# Minibinder variants against a DUF4920 domain-containing protein

The target is a DUF4920 domain-containing protein from Alteromonadales.

Target sequence: MPILNKNKRVLGALLTFASLSMSGVSHAETLHFGEALTHQPPVAVSAILASPEAYLDKTVTIEGTVVGVCSMRGCWADIASDARFQKLRLKVQDGDMVFPMHAKGRKAIATGKLYAVHLSQAQTQRYLAALAKRNGEDFDPKTVTEGMAIYQVEPVAVDILD

Starting binder sequence: MREKALALAREAIAAAEQTGDTRVQRELFADDGVYYAFYWLNANGNTVYEFYFYDNDNLGDSMPDIFFLYDSKQDLLDFLEEL

All structures and binding effects described here are computed, not measured.

## Candidate 1: Q25F/M63F/F79Y

When you put Q25F/M63F/F79Y into the starting binder, predicted affinity falls. Before the edits, binder Gln25 in strand 1 hydrogen-bonds to the backbone of target Val69, loop residue Met63 rests against target Leu119 and Ile150, and Phe79 in helix 2 meets target Lys133. Phenylalanine cannot supply glutamine's hydrogen bond, but this candidate has no reliable modelled pose, so the cause stays open. The starting design remains the parent, the base for further edits.

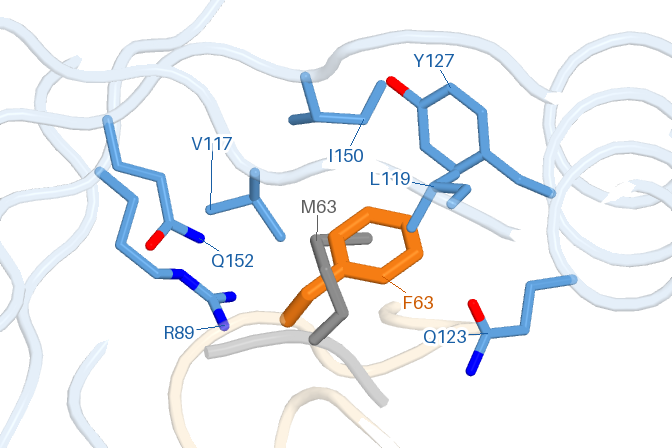
M63F near target Leu119, Tyr127 and Ile150, with the old side chain gray, the new one orange and target residues blue. The close-ups each come from a single predicted structure, whose polar contacts are dashed; only those that persist from model to model count as bonds in the text.

## Candidate 2: N46D

When N46D is introduced into the parent, predicted binding declines. Binder Asn46, in strand 3, lies against target Arg84. An aspartate might be expected to suit that positive neighbour, yet the candidate cannot be placed on the target with confidence. The contacts do not explain the decline, and the parent stays.

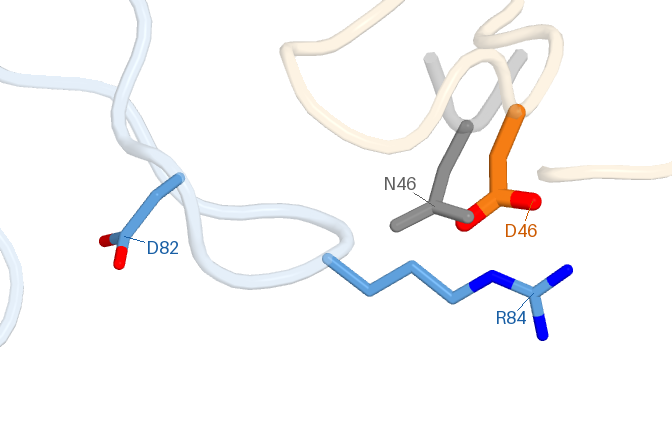
N46D laid onto the parent's pose, beside target Asp82 and Arg84.

## Candidate 3: N46D/Y52E/Y70T

Carrying N46D/Y52E/Y70T, the binder is greatly improved in predicted binding over the parent. In strand 3, binder Tyr52 leans on target Trp76 and hydrogen-bonds to target Asp78, Lys87 and Arg89. Glu52 instead forms salt bridges with both basic residues, which plausibly outweighs its closeness to the negative Asp78.

Binder Asp46 keeps the contact with target Arg84. In strand 4, Thr70 only grazes target Phe85 and Arg134, giving up the tyrosine's packing against that arginine. The new salt bridges are an appealing explanation, but no candidate isolates Y52E or Y70T. All three edits enter the new parent, including N46D, which is unfavorable alone.

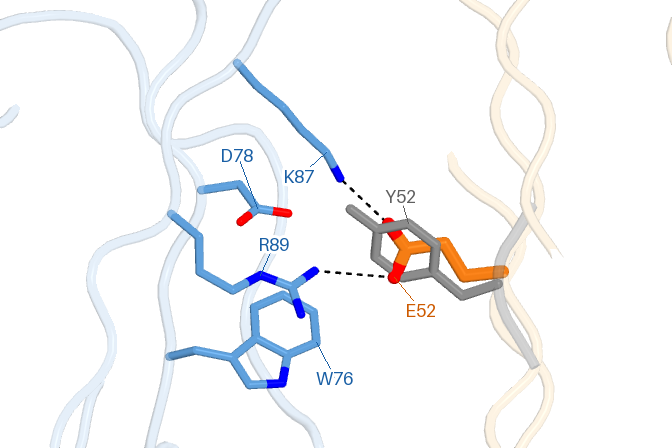
Y52E among target Trp76, Asp78, Lys87 and Arg89.

## Candidate 4: Q25M

Quick pass on Q25M: it seems to hurt predicted binding badly. In this parent, binder Gln25 hydrogen-bonds to target Ser71 and the backbone of Val69 while touching target Met101 and Lys104. Methionine keeps the packing but loses both hydrogen bonds. Since the side chains are similar in size, the polar amide is probably what matters. The edit is dropped.

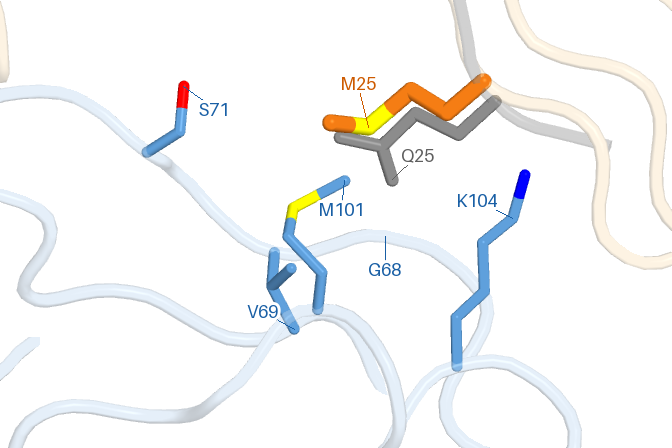
Q25M with target Val69, Ser71, Met101 and Lys104.

## Candidate 5: N42L/E50D/F68I

In silico, N42L/E50D/F68I should lower affinity sharply. In strand 2, binder Leu42 settles against target Arg84, which Asn42 only brushes. In strand 3, Asp50 retains Glu50's salt bridge to target Lys87. The clearest loss is in strand 4, where Phe68 covers Ala130, Lys133 and Arg134 on a target helix and Ile68 makes no lasting contact. The shorter, branched side chain may not reach, though the three effects cannot be separated. The parent stays.

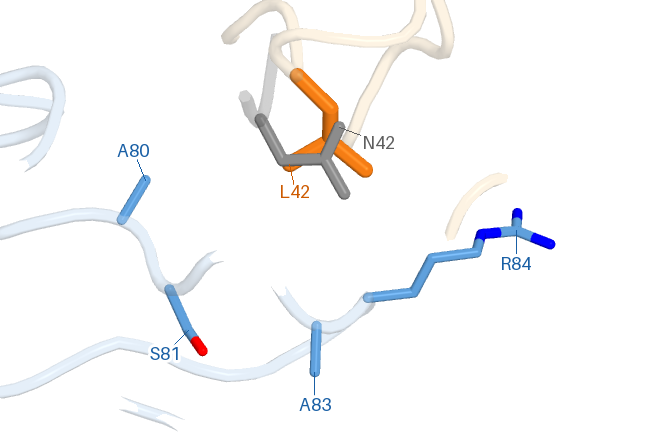
N42L beside target Ala80, Ser81, Ala83 and Arg84.

## Candidate 6: T47I

Note re T47I: it leaves predicted affinity about as is. Binder Thr47, in strand 3, has a backbone hydrogen bond to target Arg84, whereas Ile47 has no consistent target contact. Elsewhere, binder Ser62 picks up packing with target Lys91. Either the changes offset each other or neither counts for much. The parent keeps Thr47.

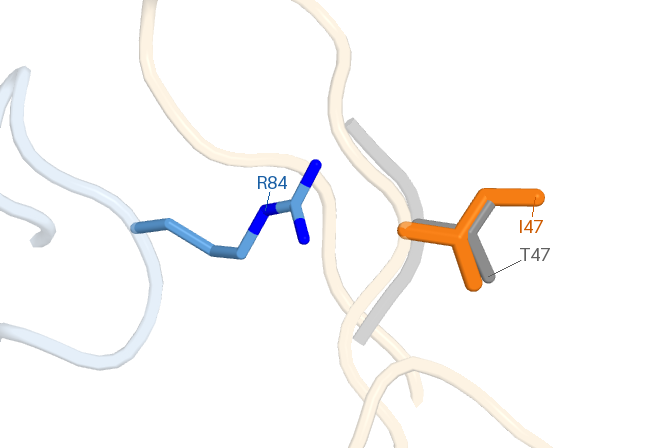
T47I next to target Arg84.

## Candidate 7: F38W

When you put F38W into the binder, computed affinity falls. Binder Phe38, in strand 2, lies over target Gly68, where the absent side chain leaves room for a ring. Tryptophan keeps that contact and adds a hydrogen bond to the backbone of target Val67. Binder Ser62 gains contact with target Lys91, while binder Val34 loses target Met72. The larger ring may shift the sheet enough to cancel the value of its new bond. Phe38 is retained.

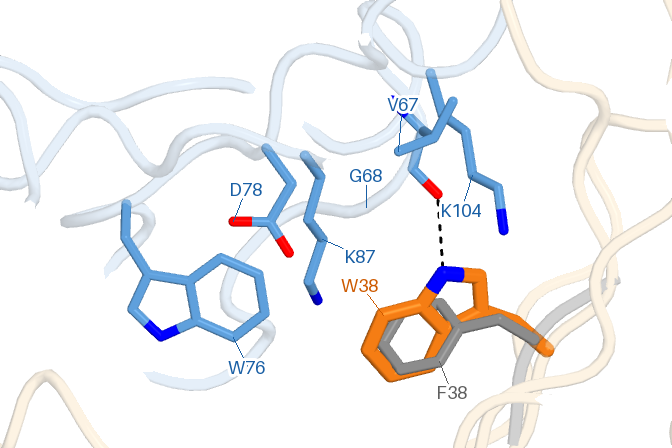
F38W with target Val67, Gly68 and Trp76.

## Candidate 8: E27R/F29T/Y36R

When E27R/F29T/Y36R is introduced into the parent, modelled binding declines steeply. All three original residues engage one target loop. In strand 1, binder Glu27 hydrogen-bonds to target Ser71, and Phe29 covers target Ser71 and Met72. In strand 2, Tyr36 bonds to that serine's backbone and touches target Trp76.

No dependable pose emerges for the candidate. Removing two rings and adding two positive charges may undo the fit around this loop, but no single edit can be blamed. None is kept.

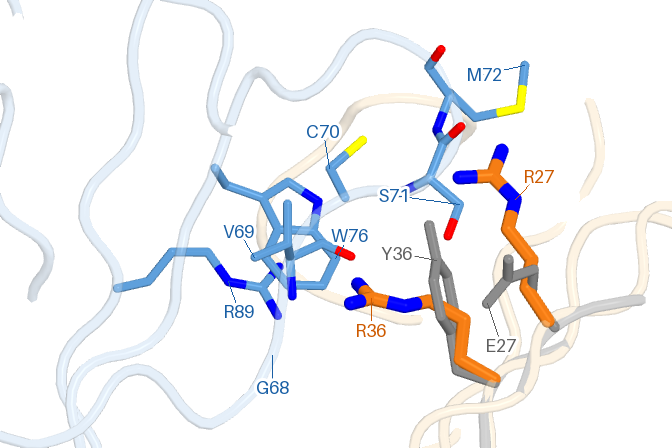
Y36R and E27R laid onto the parent's pose, near target Ser71, Met72 and Trp76.

## Candidate 9: L59M/S62M/D71V

Carrying L59M/S62M/D71V, the binder is predicted to be severely impaired relative to the parent. All three positions are in binder loops. Leu59 skims target Met72, Ser62 hydrogen-bonds to target Gln152, and Asp71 forms a salt bridge with target Arg84 while touching target Phe85. Met62 lacks the hydroxyl and Val71 the charge, so lost polar pairing is a reasonable guess, although the candidate's placement is too uncertain to check. The parent stays.

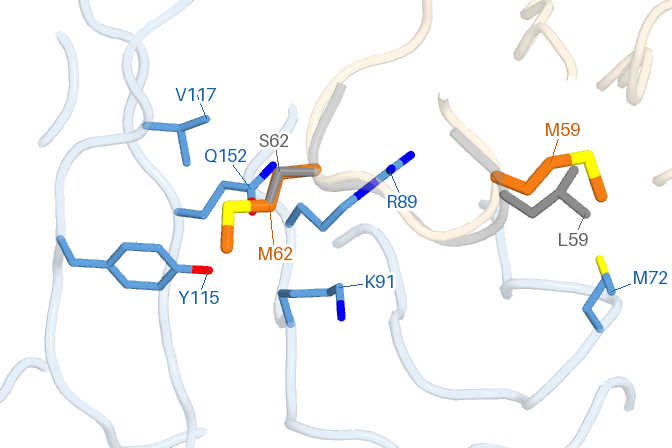
S62M and L59M with target Met72, Arg89, Val117 and Gln152.

## Candidate 10: D61G

Quick pass on D61G: it seems to help predicted binding. Binder Asp61 sits in a loop and makes only glancing contact with target Trp76, Arg89 and Lys91, with no salt bridge despite its charge. Gly61 makes a backbone hydrogen bond to target Arg89. Binder Trp40 also gains packing with target Lys87, and binder Leu59 with target Met72. Glycine's wider range of backbone angles may let the loop sit closer. This candidate becomes the parent.

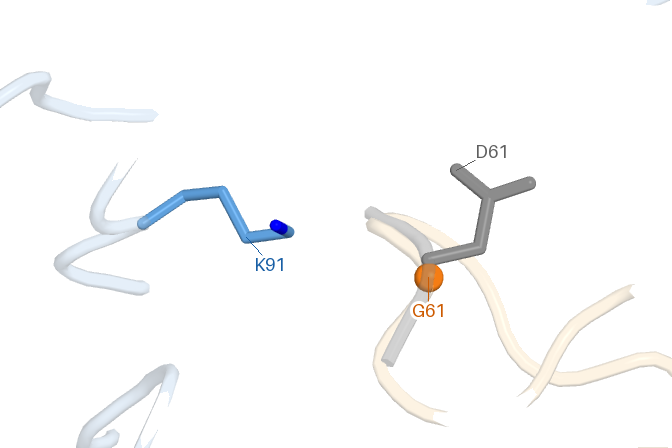
D61G near target Lys91.

## Candidate 11: V24Q/E52R/G61I

In silico, V24Q/E52R/G61I should lower affinity by a wide margin. In the parent, binder Val24 in strand 1 has a backbone hydrogen bond to target Lys104, Glu52 pairs with target Lys87 and Arg89, and Gly61 bonds to that same arginine. The candidate yields no trustworthy complex. Arg52 would face two positive charges and Ile61 would restrict the loop, so either could contribute, and V24Q cannot be excluded. The edits are dropped.

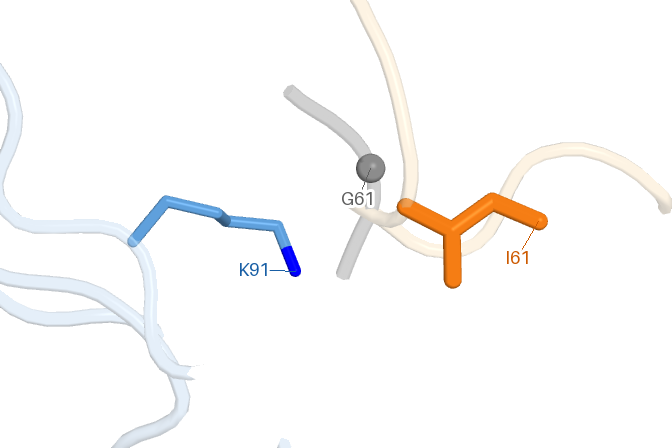
G61I laid onto the parent's pose, near target Lys91.

## Candidate 12: R23V

Note re R23V: it improves predicted affinity. Binder Arg23, in strand 1, lies against target Lys104 and Gly105, while Val23 contacts target Val67 and Gly105. Valine suits a β-strand, offers a nonpolar partner to Val67 and removes a positive charge beside a lysine, any of which may help. The gain comes even though binder Gln25 loses target Met101 and binder Ala43 loses its contacts with target Ser81 and Asp82. R23V is carried into the new parent.

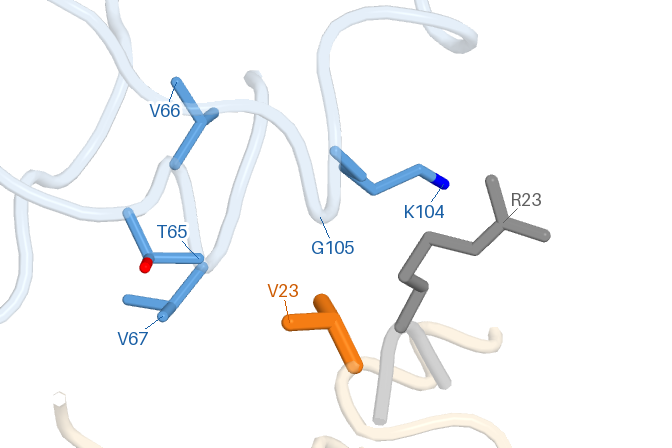
R23V with target Val67, Lys104 and Gly105.

## Candidate 13: E27A

When you put E27A into the binder, predicted affinity roughly holds. Binder Glu27 both hydrogen-bonds to and rests against target Ser71, which alanine scarcely reaches. Binder Tyr54 also loses contact with target Trp76. The glutamate's bond appears dispensable, perhaps because it does little more than replace bonds to water. The parent keeps Glu27.

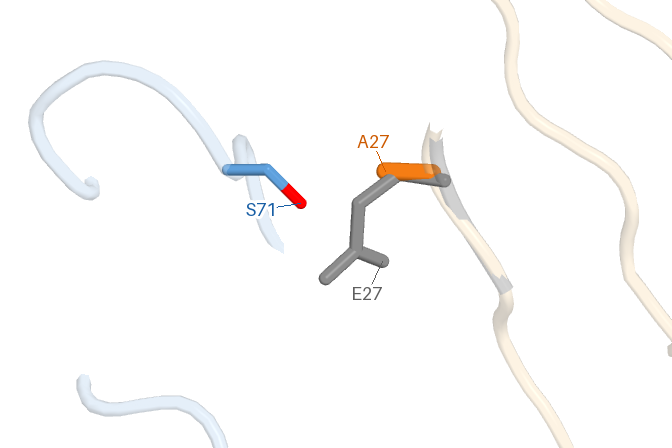
E27A beside target Ser71.

## Candidate 14: Q25F/G60D/F68Y

When Q25F/G60D/F68Y is introduced into the parent, computed binding declines. Binder Phe25 spreads over target Gly68, Val69, Trp76, Met101 and Lys104 but lacks Gln25's two hydrogen bonds. Nearby, binder Glu27 and Phe29 lose their packing with target Ser71, and binder Tyr36 loses its bond to that serine's backbone.

The other two positions add contacts. Loop residue Asp60 keeps the backbone bond to target Lys91 and gains a salt bridge with target Arg73. Tyr68 adds packing with target Ala130 and a hydrogen bond to the backbone of target Arg134. Disruption around Ser71 may outweigh these gains, consistent with Q25M, though the edits are not tested separately. The parent stays.

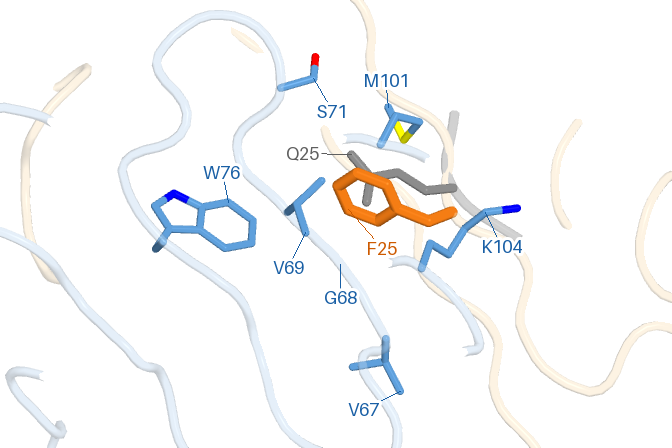
Q25F among target Gly68, Val69, Ser71, Trp76, Met101 and Lys104.

## Candidate 15: V34F

Carrying V34F, the binder is essentially unchanged from the parent in predicted binding. Binder Val34, in strand 2, hardly reaches target Met72, whereas Phe34 lies against both Ser71 and Met72. Meanwhile binder Phe29 loses target Ser71, and binder Tyr54 loses target Trp76. The added ring seems to redistribute packing without a net benefit, and it is not carried forward.

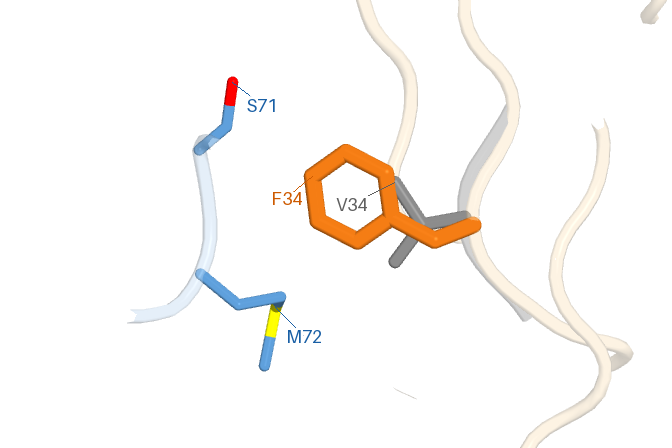
V34F with target Ser71 and Met72.

## Candidate 16: D46T/D65M/E82D

Quick pass on D46T/D65M/E82D: it seems to hurt modelled binding. Binder Thr46 keeps only a trace of Asp46's contact with target Arg84. Met65 in strand 4 preserves the backbone hydrogen bond to target Arg126, and binder Asp82 in helix 2 preserves the salt bridge to target Lys133.

Binder Met63 gains target Ile150, but binder Trp40, Asn44 and Val48 lose contacts with target Lys87, Asp82 and Phe85, respectively. This suggests loosening around target Arg84 without proving which edit causes it. The parent stays.

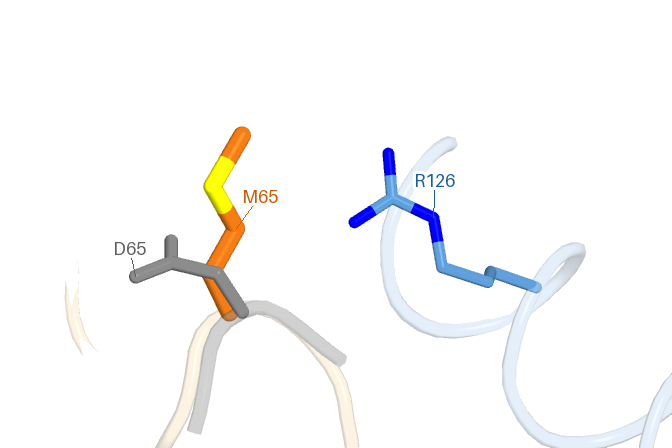
D65M next to target Arg126.

## Candidate 17: F67V

In silico, F67V should not appreciably alter affinity. Binder Phe67, in strand 4, touches Tyr127 and Ala130 on the target helix, and valine keeps only Tyr127. In exchange, binder Met63 meets target Ile150, while target Arg134 gains a backbone hydrogen bond with binder Leu69 and packing with binder Thr70. These contacts may compensate for the missing ring. The parent keeps Phe67.

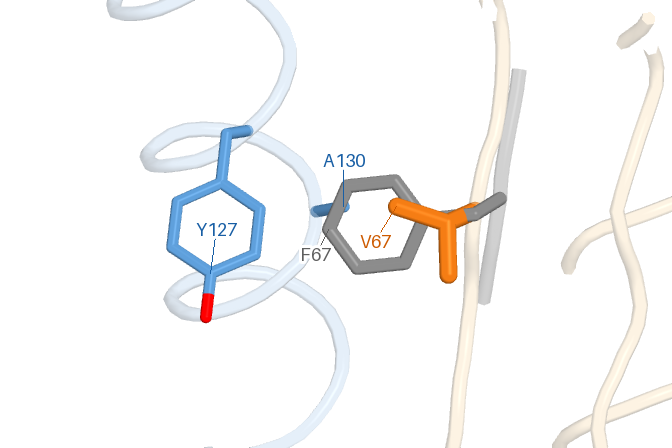
F67V beside target Tyr127 and Ala130.

## The resulting design

The best design overall is candidate 12, which carries R23V/N46D/Y52E/D61G/Y70T relative to the start. It ranks far above the starting design in predicted binding, and its interface is modelled with confidence.

Final sequence: MREKALALAREAIAAAEQTGDTVVQRELFADDGVYYAFYWLNANGDTVYEFEFYDNDNLGGSMPDIFFLTDSKQDLLDFLEEL

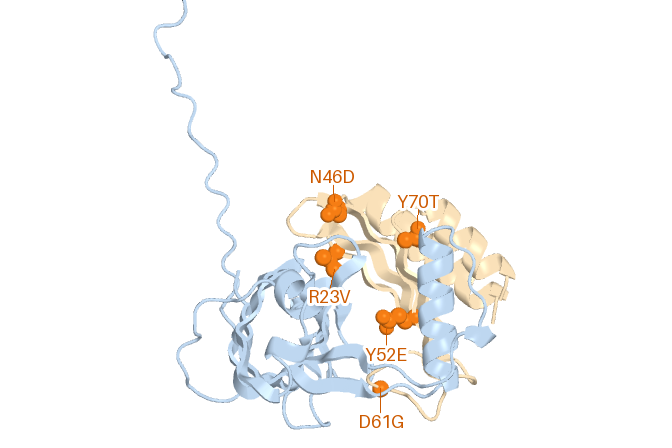
The whole final complex, with the target pale blue, the binder pale orange and the side chains that differ from the start as orange spheres.

## What this target wants from a binder

Around target Val67 to Met72, the predictions favor specific hydrogen bonds framed by moderate packing. Binder Gln25 has the strongest support, since a nonpolar residue of similar size is much worse. Valine is preferred to arginine at binder position 23, and phenylalanine to tryptophan at 38. Binder Phe29 and Tyr36 look worth keeping, though they are only changed as part of a group.

Facing the target's basic residues, the favored design places acids: binder Glu50 and Glu52 at target Lys87, Glu52 also at Arg89, binder Asp71 at target Arg84, and binder Glu82 at target Lys133. Support for these comes from contacts and combined edits. Nearby positive charge is not enough, as N46D alone is unfavorable and glycine outperforms aspartate at binder position 61, where the loop engages through backbone hydrogen bonds.

Along the target helix, an aromatic ring at binder position 68 appears useful, while position 67 tolerates valine. Binder positions 27, 34 and 47 also accept the substitutions tried. The predictions argue against removing the amide at 25 or enlarging the ring at 38 and, more tentatively, against a positive charge at 52 or nonpolar residues at 61, 62 and 71. Extra contacts alone do not reliably raise predicted affinity, especially when they come at the expense of existing hydrogen bonds.